# Side-chain changes in a minibinder against a Streptomyces tetracyclin repressor-like C-terminal domain-containing protein

Target sequence: MTDPRQGPLFKALIAAATGDAKTAAALHRFYDIRVREWAPCVRQAVERGEVPEGTDPHEVVRAVSAPLYYHLLISGGRLDEATATRAAEAAVTAARAGVYVTGTGGKPRSA

Starting minibinder: MKKSLLFKVLKLIVKSFIKQFKKFLKNIEKEYKKLKLKNDGDKDLDDDELFIKAAQKVLAEDILKPMKDKPDNVVEKLEKQ

Predicted structure:
């Protein structure tokens, strides 16, 4: 998973999207489709009571994937097992705190 | 306890995005090399322009590929862990 060509290729792709509206639209659709495909898996975890009611599964998928692009585009960090674990742990922690509840932010029901 | 269903799902999502991203970039690089060979003697386009053409072609071809596993199957597999 540690191919040194990933960062430069991703930067070139983003540069292409910046300079071409059709490429930008296609990239946006590609990402949106991925989010929509994964959201049902997250929704099932929400339904099992792991996170507050009203948690938006699409926002959780976006949140868990965001550090990946930051590393590829800016920090140059490696995309390895530890990166995946940290991204998942961060998103779980935030979701449990209610960050991704739509509206005014949810809180767990009082005992 | 440390590995909730949500954690397992989200880690799989990140790993899936990384895998798909790597495959996508590999396809772009392959197409770029093909275009560069066709353009080697008479250079109307520089390397950046050739890369943009390669990216556009591969992006257009790969944009709608569906996920292999359906969500229900993925969750069932993760619950067994």
């Amino acid at each position: 998973m540690t191919d040194p060509r990933q960062g430069p290729l991703f930067k070139a792709l983003i540069a292409a999207a910046t300079g071409d509206a059709k490429t930008a639209a296609a990239l946006h659709r590609f990402y949106d489709i991925r989010v929509r495909e994964w959201a049902p898996c997250v929704r099932q975890a929400v339904e099992r009571g792991e996170v507050p009611e009203g948690t938006d599964p699409h926002e959780v998928v976006r949140a868990v994937s965001a550090p990946l692009y930051y590393h590829l585009l800016i920090s140059g960090g490696r995309l390895d097992e530890a990166t995946a674990t940290r991204a998942a742990e961060a998103a779980v922690t935030a979701a449990r705190a209610g960050v991704y509840v739509t509206g005014t932010g949810g809180k767990p029901r009082s005992a | 306890m440390k590995k909730s269903l949500l954690f397992k799902v989200l880690k799989l999502i990140v790993k899936s995005f990384i895998k798909q991203f790597k495959k996508f970039l590999k396809n772009i690089e392959k197409e770029y090399k093909k275009l560069k060979l066709k353009n080697d003697g008479d250079k109307d386009l520089d390397d950046d322009e050739l890369f943009i053409k390669a990216a556009q072609k591969v992006l257009a071809e790969d944009i709608l590929k569906p996920m292999k596993d359906k969500p229900d199957n993925v969750v069932e597999k993760l619950e067994k862990q």

All structures and effects on binding described here were predicted computationally, not measured in a laboratory.

## L10I, I13V, E29H and L64I

This variant was a far poorer predicted binder than the starting design. It could not be placed reliably, so its contacts were unknown. In the parent, L10 and I13 had covered hydrophobic target residues including V60, V64 and W38, and E29 had paired with target R5.

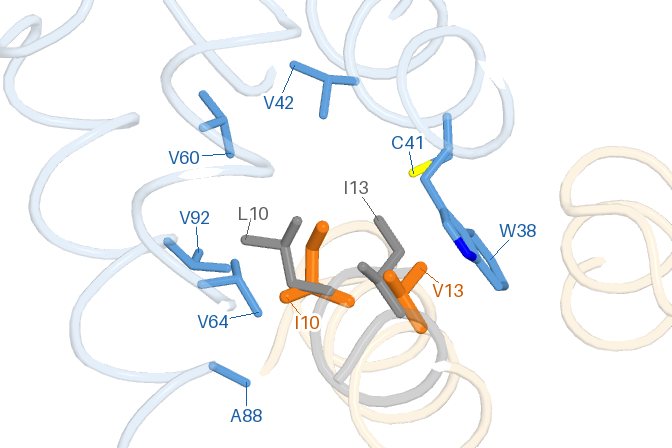
L10I and I13V near target W38, V60 and V64, with old side chains gray, new ones orange and target residues blue. Only one of the repeated predictions is pictured each time, with dashes for its possible hydrogen bonds; some don't hold up in repeat predictions, and the text doesn't count them.

## L6F, V14F, Q20D and I63A

Together these changes were expected to enhance affinity, and the variant became the parent. In helix 1, F6 extended to target V51 and A95, and F14 to P67, L68 and A87, suggesting that both rings filled hydrophobic space. D20 formed a salt bridge with target R34, while A63 gave up most of the isoleucine's contact.

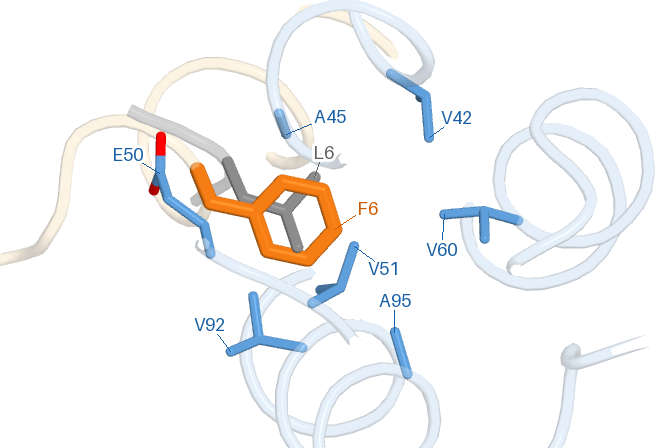
L6F among target A45, V51, V92 and A95.

## F21I and L59S

Predicted affinity was essentially unchanged, and the parent was kept. I21 remained against target F10, F30 and L68, exchanging Y69 for L72. In helix 2, S59 lost target L27 and F30. Neither original side chain appeared indispensable.

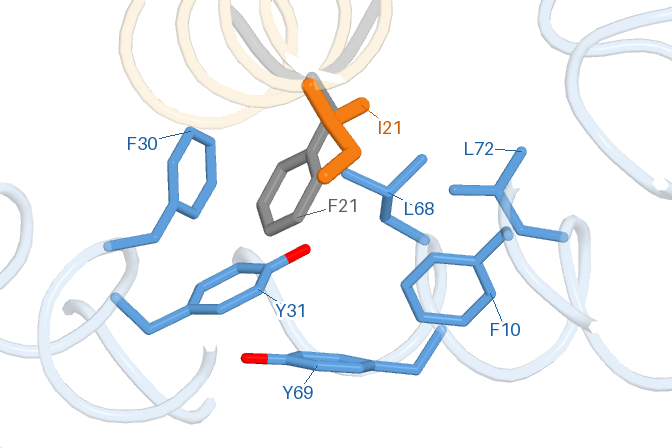
F21I near target F10, F30, L68 and Y69.

## I18L and F21T

The pair gave a better predicted binder and was carried forward. L18 kept the isoleucine's contacts with target L68 and L79. T21 traded broad aromatic packing for a hydrogen bond to target Y69, though neither change was tested alone.

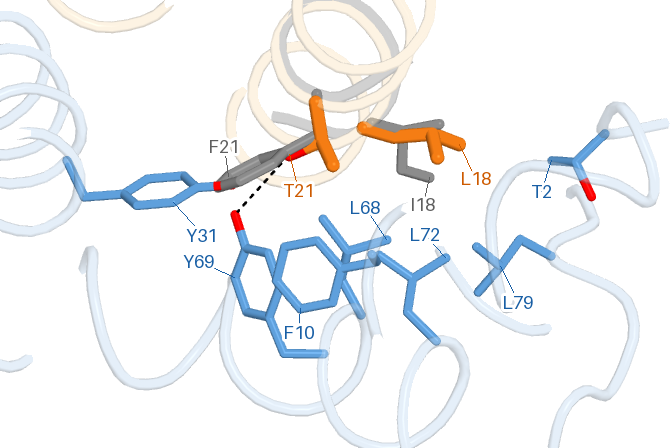
F21T and I18L near target F10, L68, Y69 and L79.

## L25I, E29Q and V75P

These changes were expected to reduce affinity and were dropped. I25 still met target Q6, L9 and F10, but neutral Q29 lost the salt bridge to R5. P75 touched target C41, although proline may have strained helix 3.

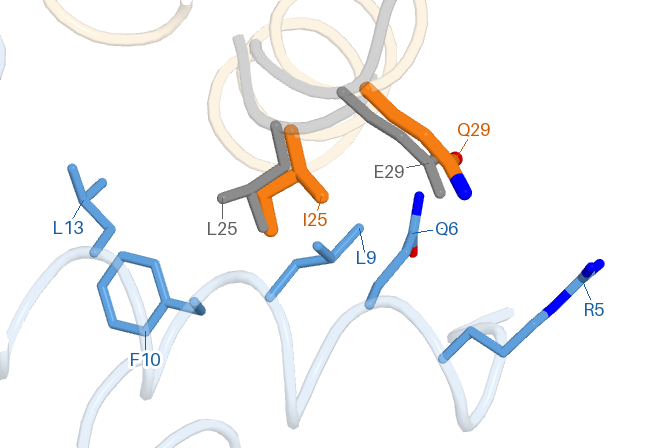
L25I and E29Q near target R5, Q6, L9 and F10.

## T21W and E29R

The variant was a poorer predicted binder than the parent. W21 replaced the hydrogen bond with extensive packing against target F10, L13, F30 and their neighbors. R29 paired with target D3 but brought positive charge near R5. Crowding or repulsion may have outweighed the added contact.

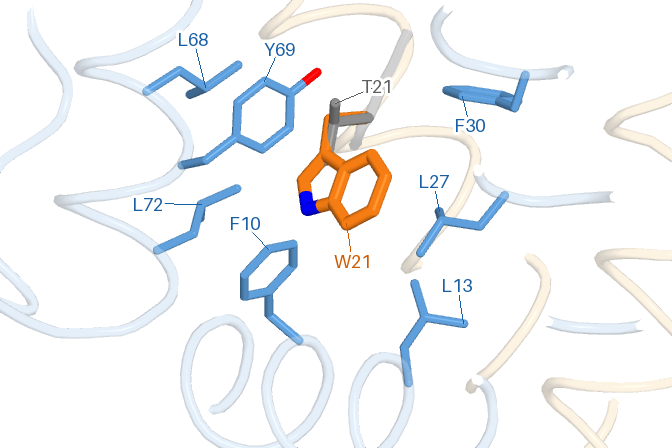
T21W among target F10, L13, F30 and Y69.

## F7Y, L10E and F51L

A reduction in affinity was expected from this set. E10 put a carboxylate among target V64, A88 and V92, where burying charge was probably costly. Y7 lost target T85 and V92, and the smaller L51 lost L13 and A16.

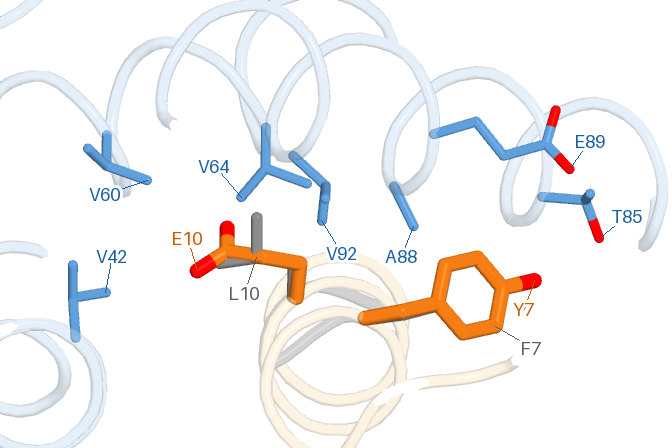
L10E and F7Y near target V64, T85, A88 and V92.

## L25P and A55V

This pair made a poorer predicted binder. V55 gained firmer contact with target L13, but P25 lost F10. Lacking a backbone amide hydrogen, proline may also have distorted helix 1.

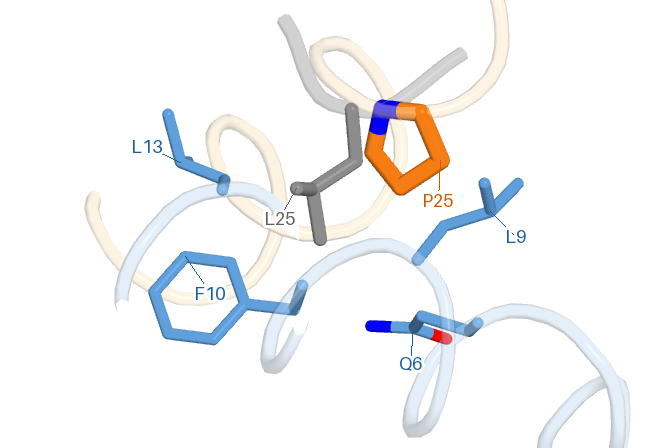
L25P beside target Q6, L9 and F10.

## K11N, D20W, L59F and D72L

The combination was expected to reduce affinity. N11 lost the salt bridge to target E81, and W20 lost that to R34. F59 added target L13, and L72 settled against target P40, C41 and Q44, but this packing apparently did not compensate.

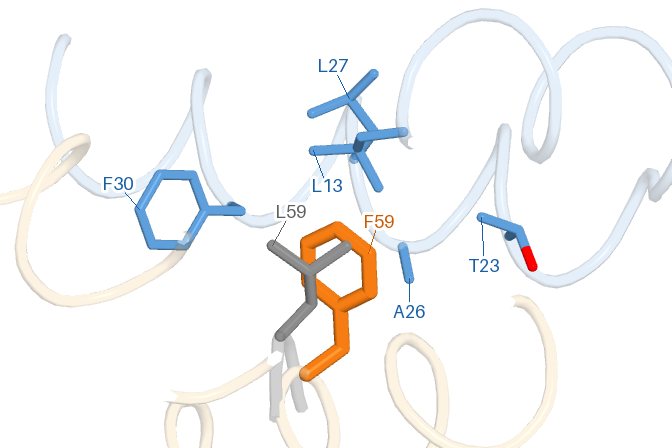
L59F near target L13, A26, L27 and F30.

## K2H, F17M and F24V

Expected affinity stayed about level, so the parent remained. M17 retained target Y31, W38 and S65 from the phenylalanine's larger footprint, perhaps enough to serve. V24 kept target F30 but lost L13, and position 2 stayed clear of the interface.

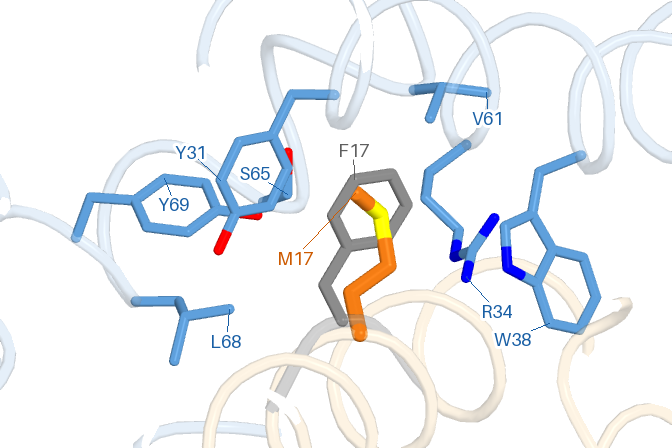
F17M near target Y31, W38 and S65.

## F6M, S16Q and E29D

This variant was a comparable predicted binder and was not adopted. M6 covered much the same hydrophobic patch and kept the backbone hydrogen bond to target E50. D29 preserved the salt bridge to target R5, while Q16 touched target W38 without the serine's hydrogen bond.

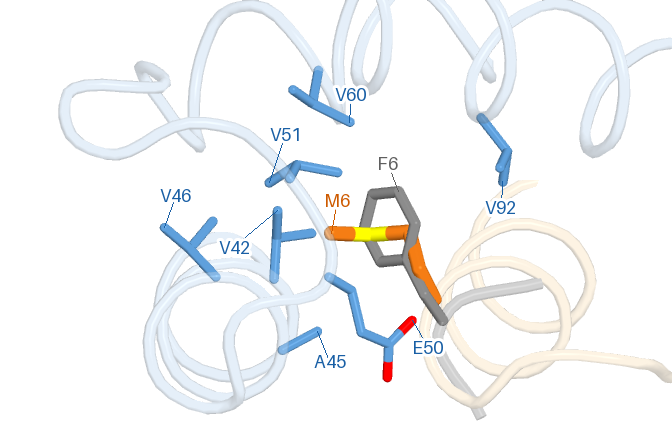
F6M among target V42, A45, E50 and V92.

## I13M, F17L and L59V

These changes were expected to reduce affinity sharply. L17 retained only target R34, losing the Y31, W38 and S65 contacts that methionine had preserved, possibly for lack of reach. M13 lost target V64, and V59 lost L27 and F30.

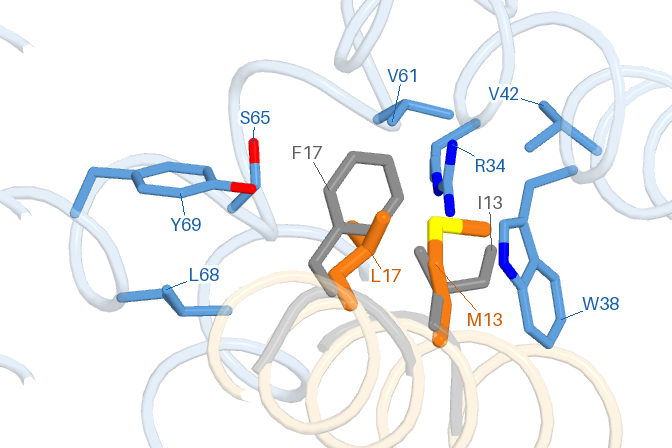
F17L and I13M near target R34, W38, V61 and S65.

## L10I, L12M, L59F and K65I

The result was a poorer predicted binder. I10 shifted from target V60 and A91 toward V64, suggesting that its branching fitted less well than leucine's. F59 exchanged target F30 for L13, M12 stayed on target W38, and I65 made no lasting contact.

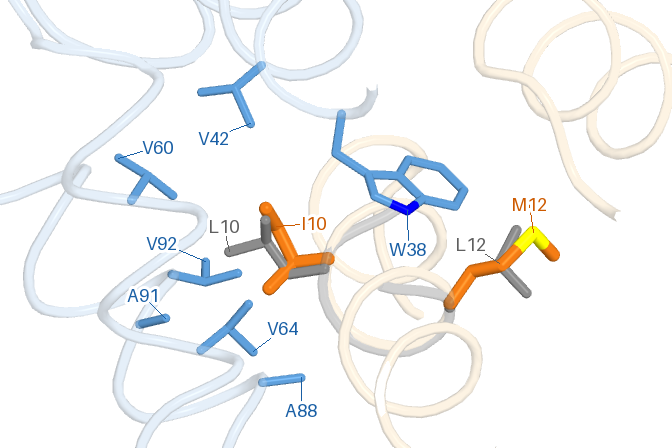
L10I and L12M near target W38, V60, V64 and A91.

## L12A, M67N and K68P

An enhancement of affinity was expected, and this variant became the parent. In the loop after helix 2, N67 replaced methionine's packing with a hydrogen bond to target E37. P68 made no contact but may have stiffened the loop. A12 largely withdrew from target W38, which binder K70 now touched. Binder T21 lost its bond to target Y69, so that bond seemed dispensable.

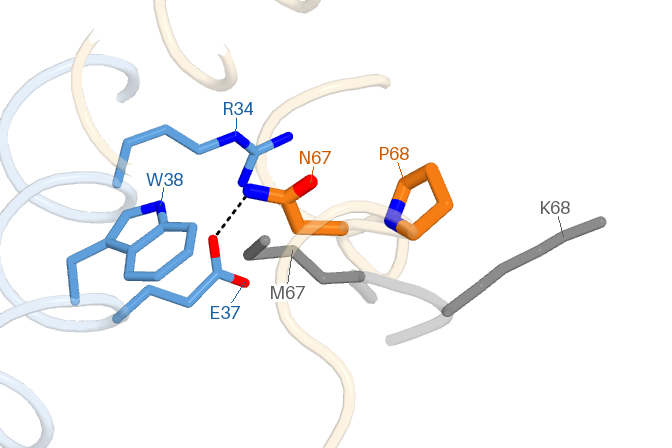
M67N and K68P near target R34, E37 and W38.

## K3N, S16Q and Q56A

This set yielded a much poorer predicted binder. A56 could not form glutamine's hydrogen bonds to target D20 and T23. N3 lost the salt bridge to target E89, although binder K2 took it over. Since S16Q had been tolerated earlier, position 56 was the likeliest cause.

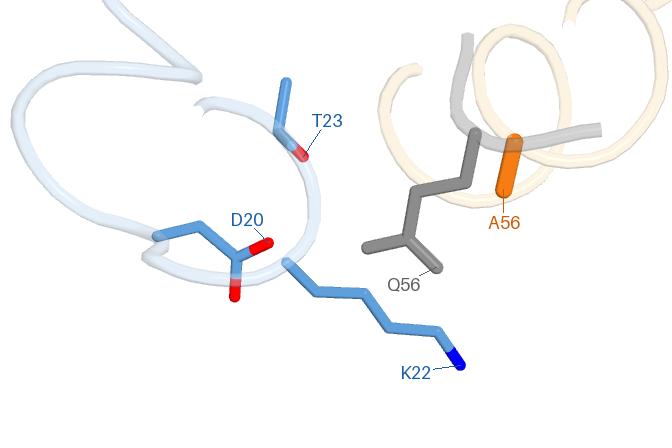
Q56A near target D20, K22 and T23.

## K15I, E29K and A55S

No appreciable shift in affinity was expected, and the parent was retained. I15 lost a salt bridge to target E81, apparently at little cost. E29 no longer paired with target R5 in this parent, and K29 simply kept the contact with L9. Position 55 remained peripheral.

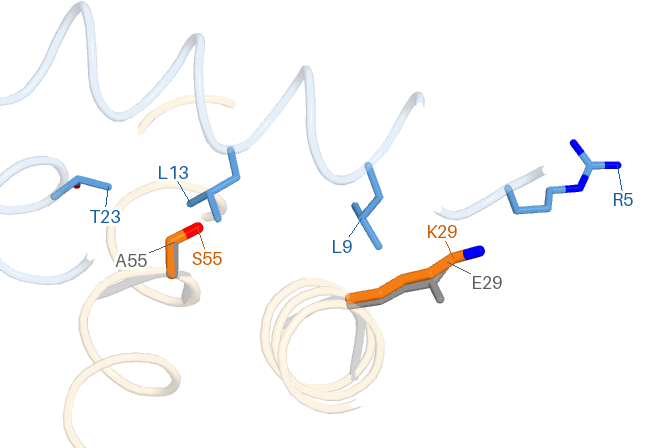
E29K and A55S near target R5, L9, L13 and T23.

## S4G, I52V, L59N and D69P

Together these were expected to reduce affinity greatly. G4 lost the hydrogen bond to target R96, while V52 added A16 and P69 only grazed the target. N59 lost target L27 and F30, but so had the tolerated S59. Altered backbone flexibility from glycine and proline may therefore have contributed.

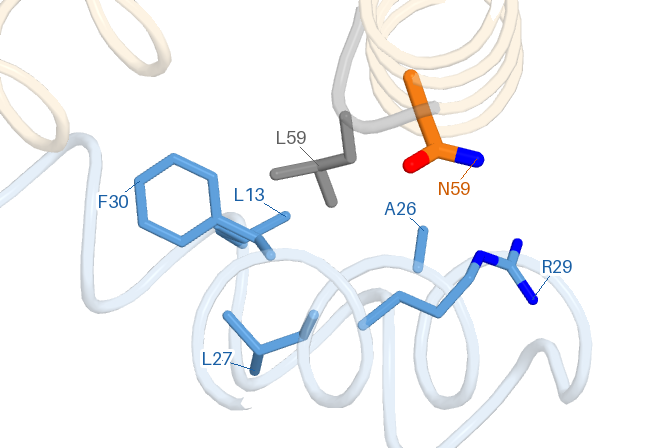
L59N near target A26, L27 and F30.

## V9W, S16V, D62I and D69I

The variant was a far poorer predicted binder. W9 added target W38 to its C41 contact, possibly crowding that surface. V16 stayed on target W38, and I69 lay clear of the target. I62 touched target F30 but lost the backbone hydrogen bond to R34, and the bonds from binder A63 and N67 also disappeared.

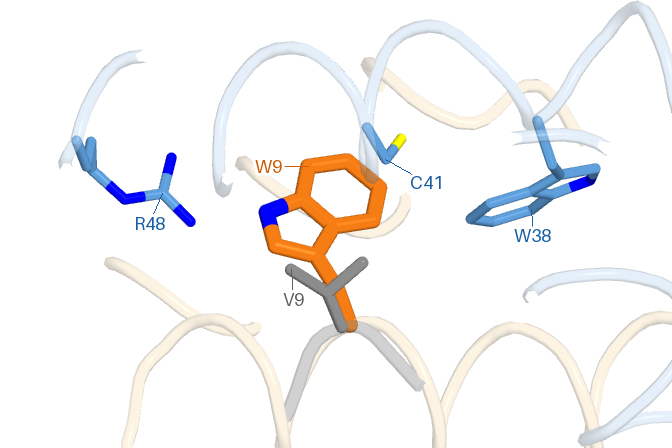
V9W beside target W38, C41 and R48.

## The final design

The best design, a far better predicted binder than the start, had a confidently modelled interface and carried L6F, L12A, V14F, I18L, Q20D, F21T, I63A, M67N and K68P.

Final sequence: MKKSLFFKVLKAIFKSFLKDTKKFLKNIEKEYKKLKLKNDGDKDLDDDELFIKAAQKVLAEDALKPNPDKPDNVVEKLEKQ

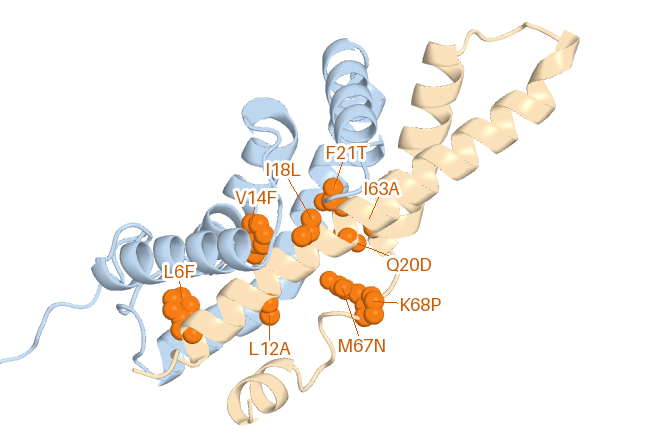
The final complex, with the target pale blue, the binder pale orange and side chains differing from the start as orange spheres.

## What the target favored

Because changes came in groups, individual preferences remained inferences. The predictions favored a hydrophobic face on binder helix 1: phenylalanine or methionine at 6 and 17, phenylalanine at 7 and 14, leucine at 10 and 18, and isoleucine at 13. This face covered the target surface around W38, V60, V64, L68 and V92. On helix 2, F51 and L59 met target L13 and F30, respectively, although serine was tolerated at 59.

Around this core, the predictions favored polar partners: binder K11 for target E81, binder D20 for target R34, binder Q56 for target D20 and T23, and binder N67 for target E37. Small residues sufficed at binder positions 12, 21 and 63.

Variants with charge or isoleucine at binder position 10, leucine at 17, tryptophan at 9, 20 or 21, phenylalanine at 59, alanine at 56, or proline within a helix were all poorer predicted binders. Added bulk appeared useful mainly where hydrophobic space remained unfilled.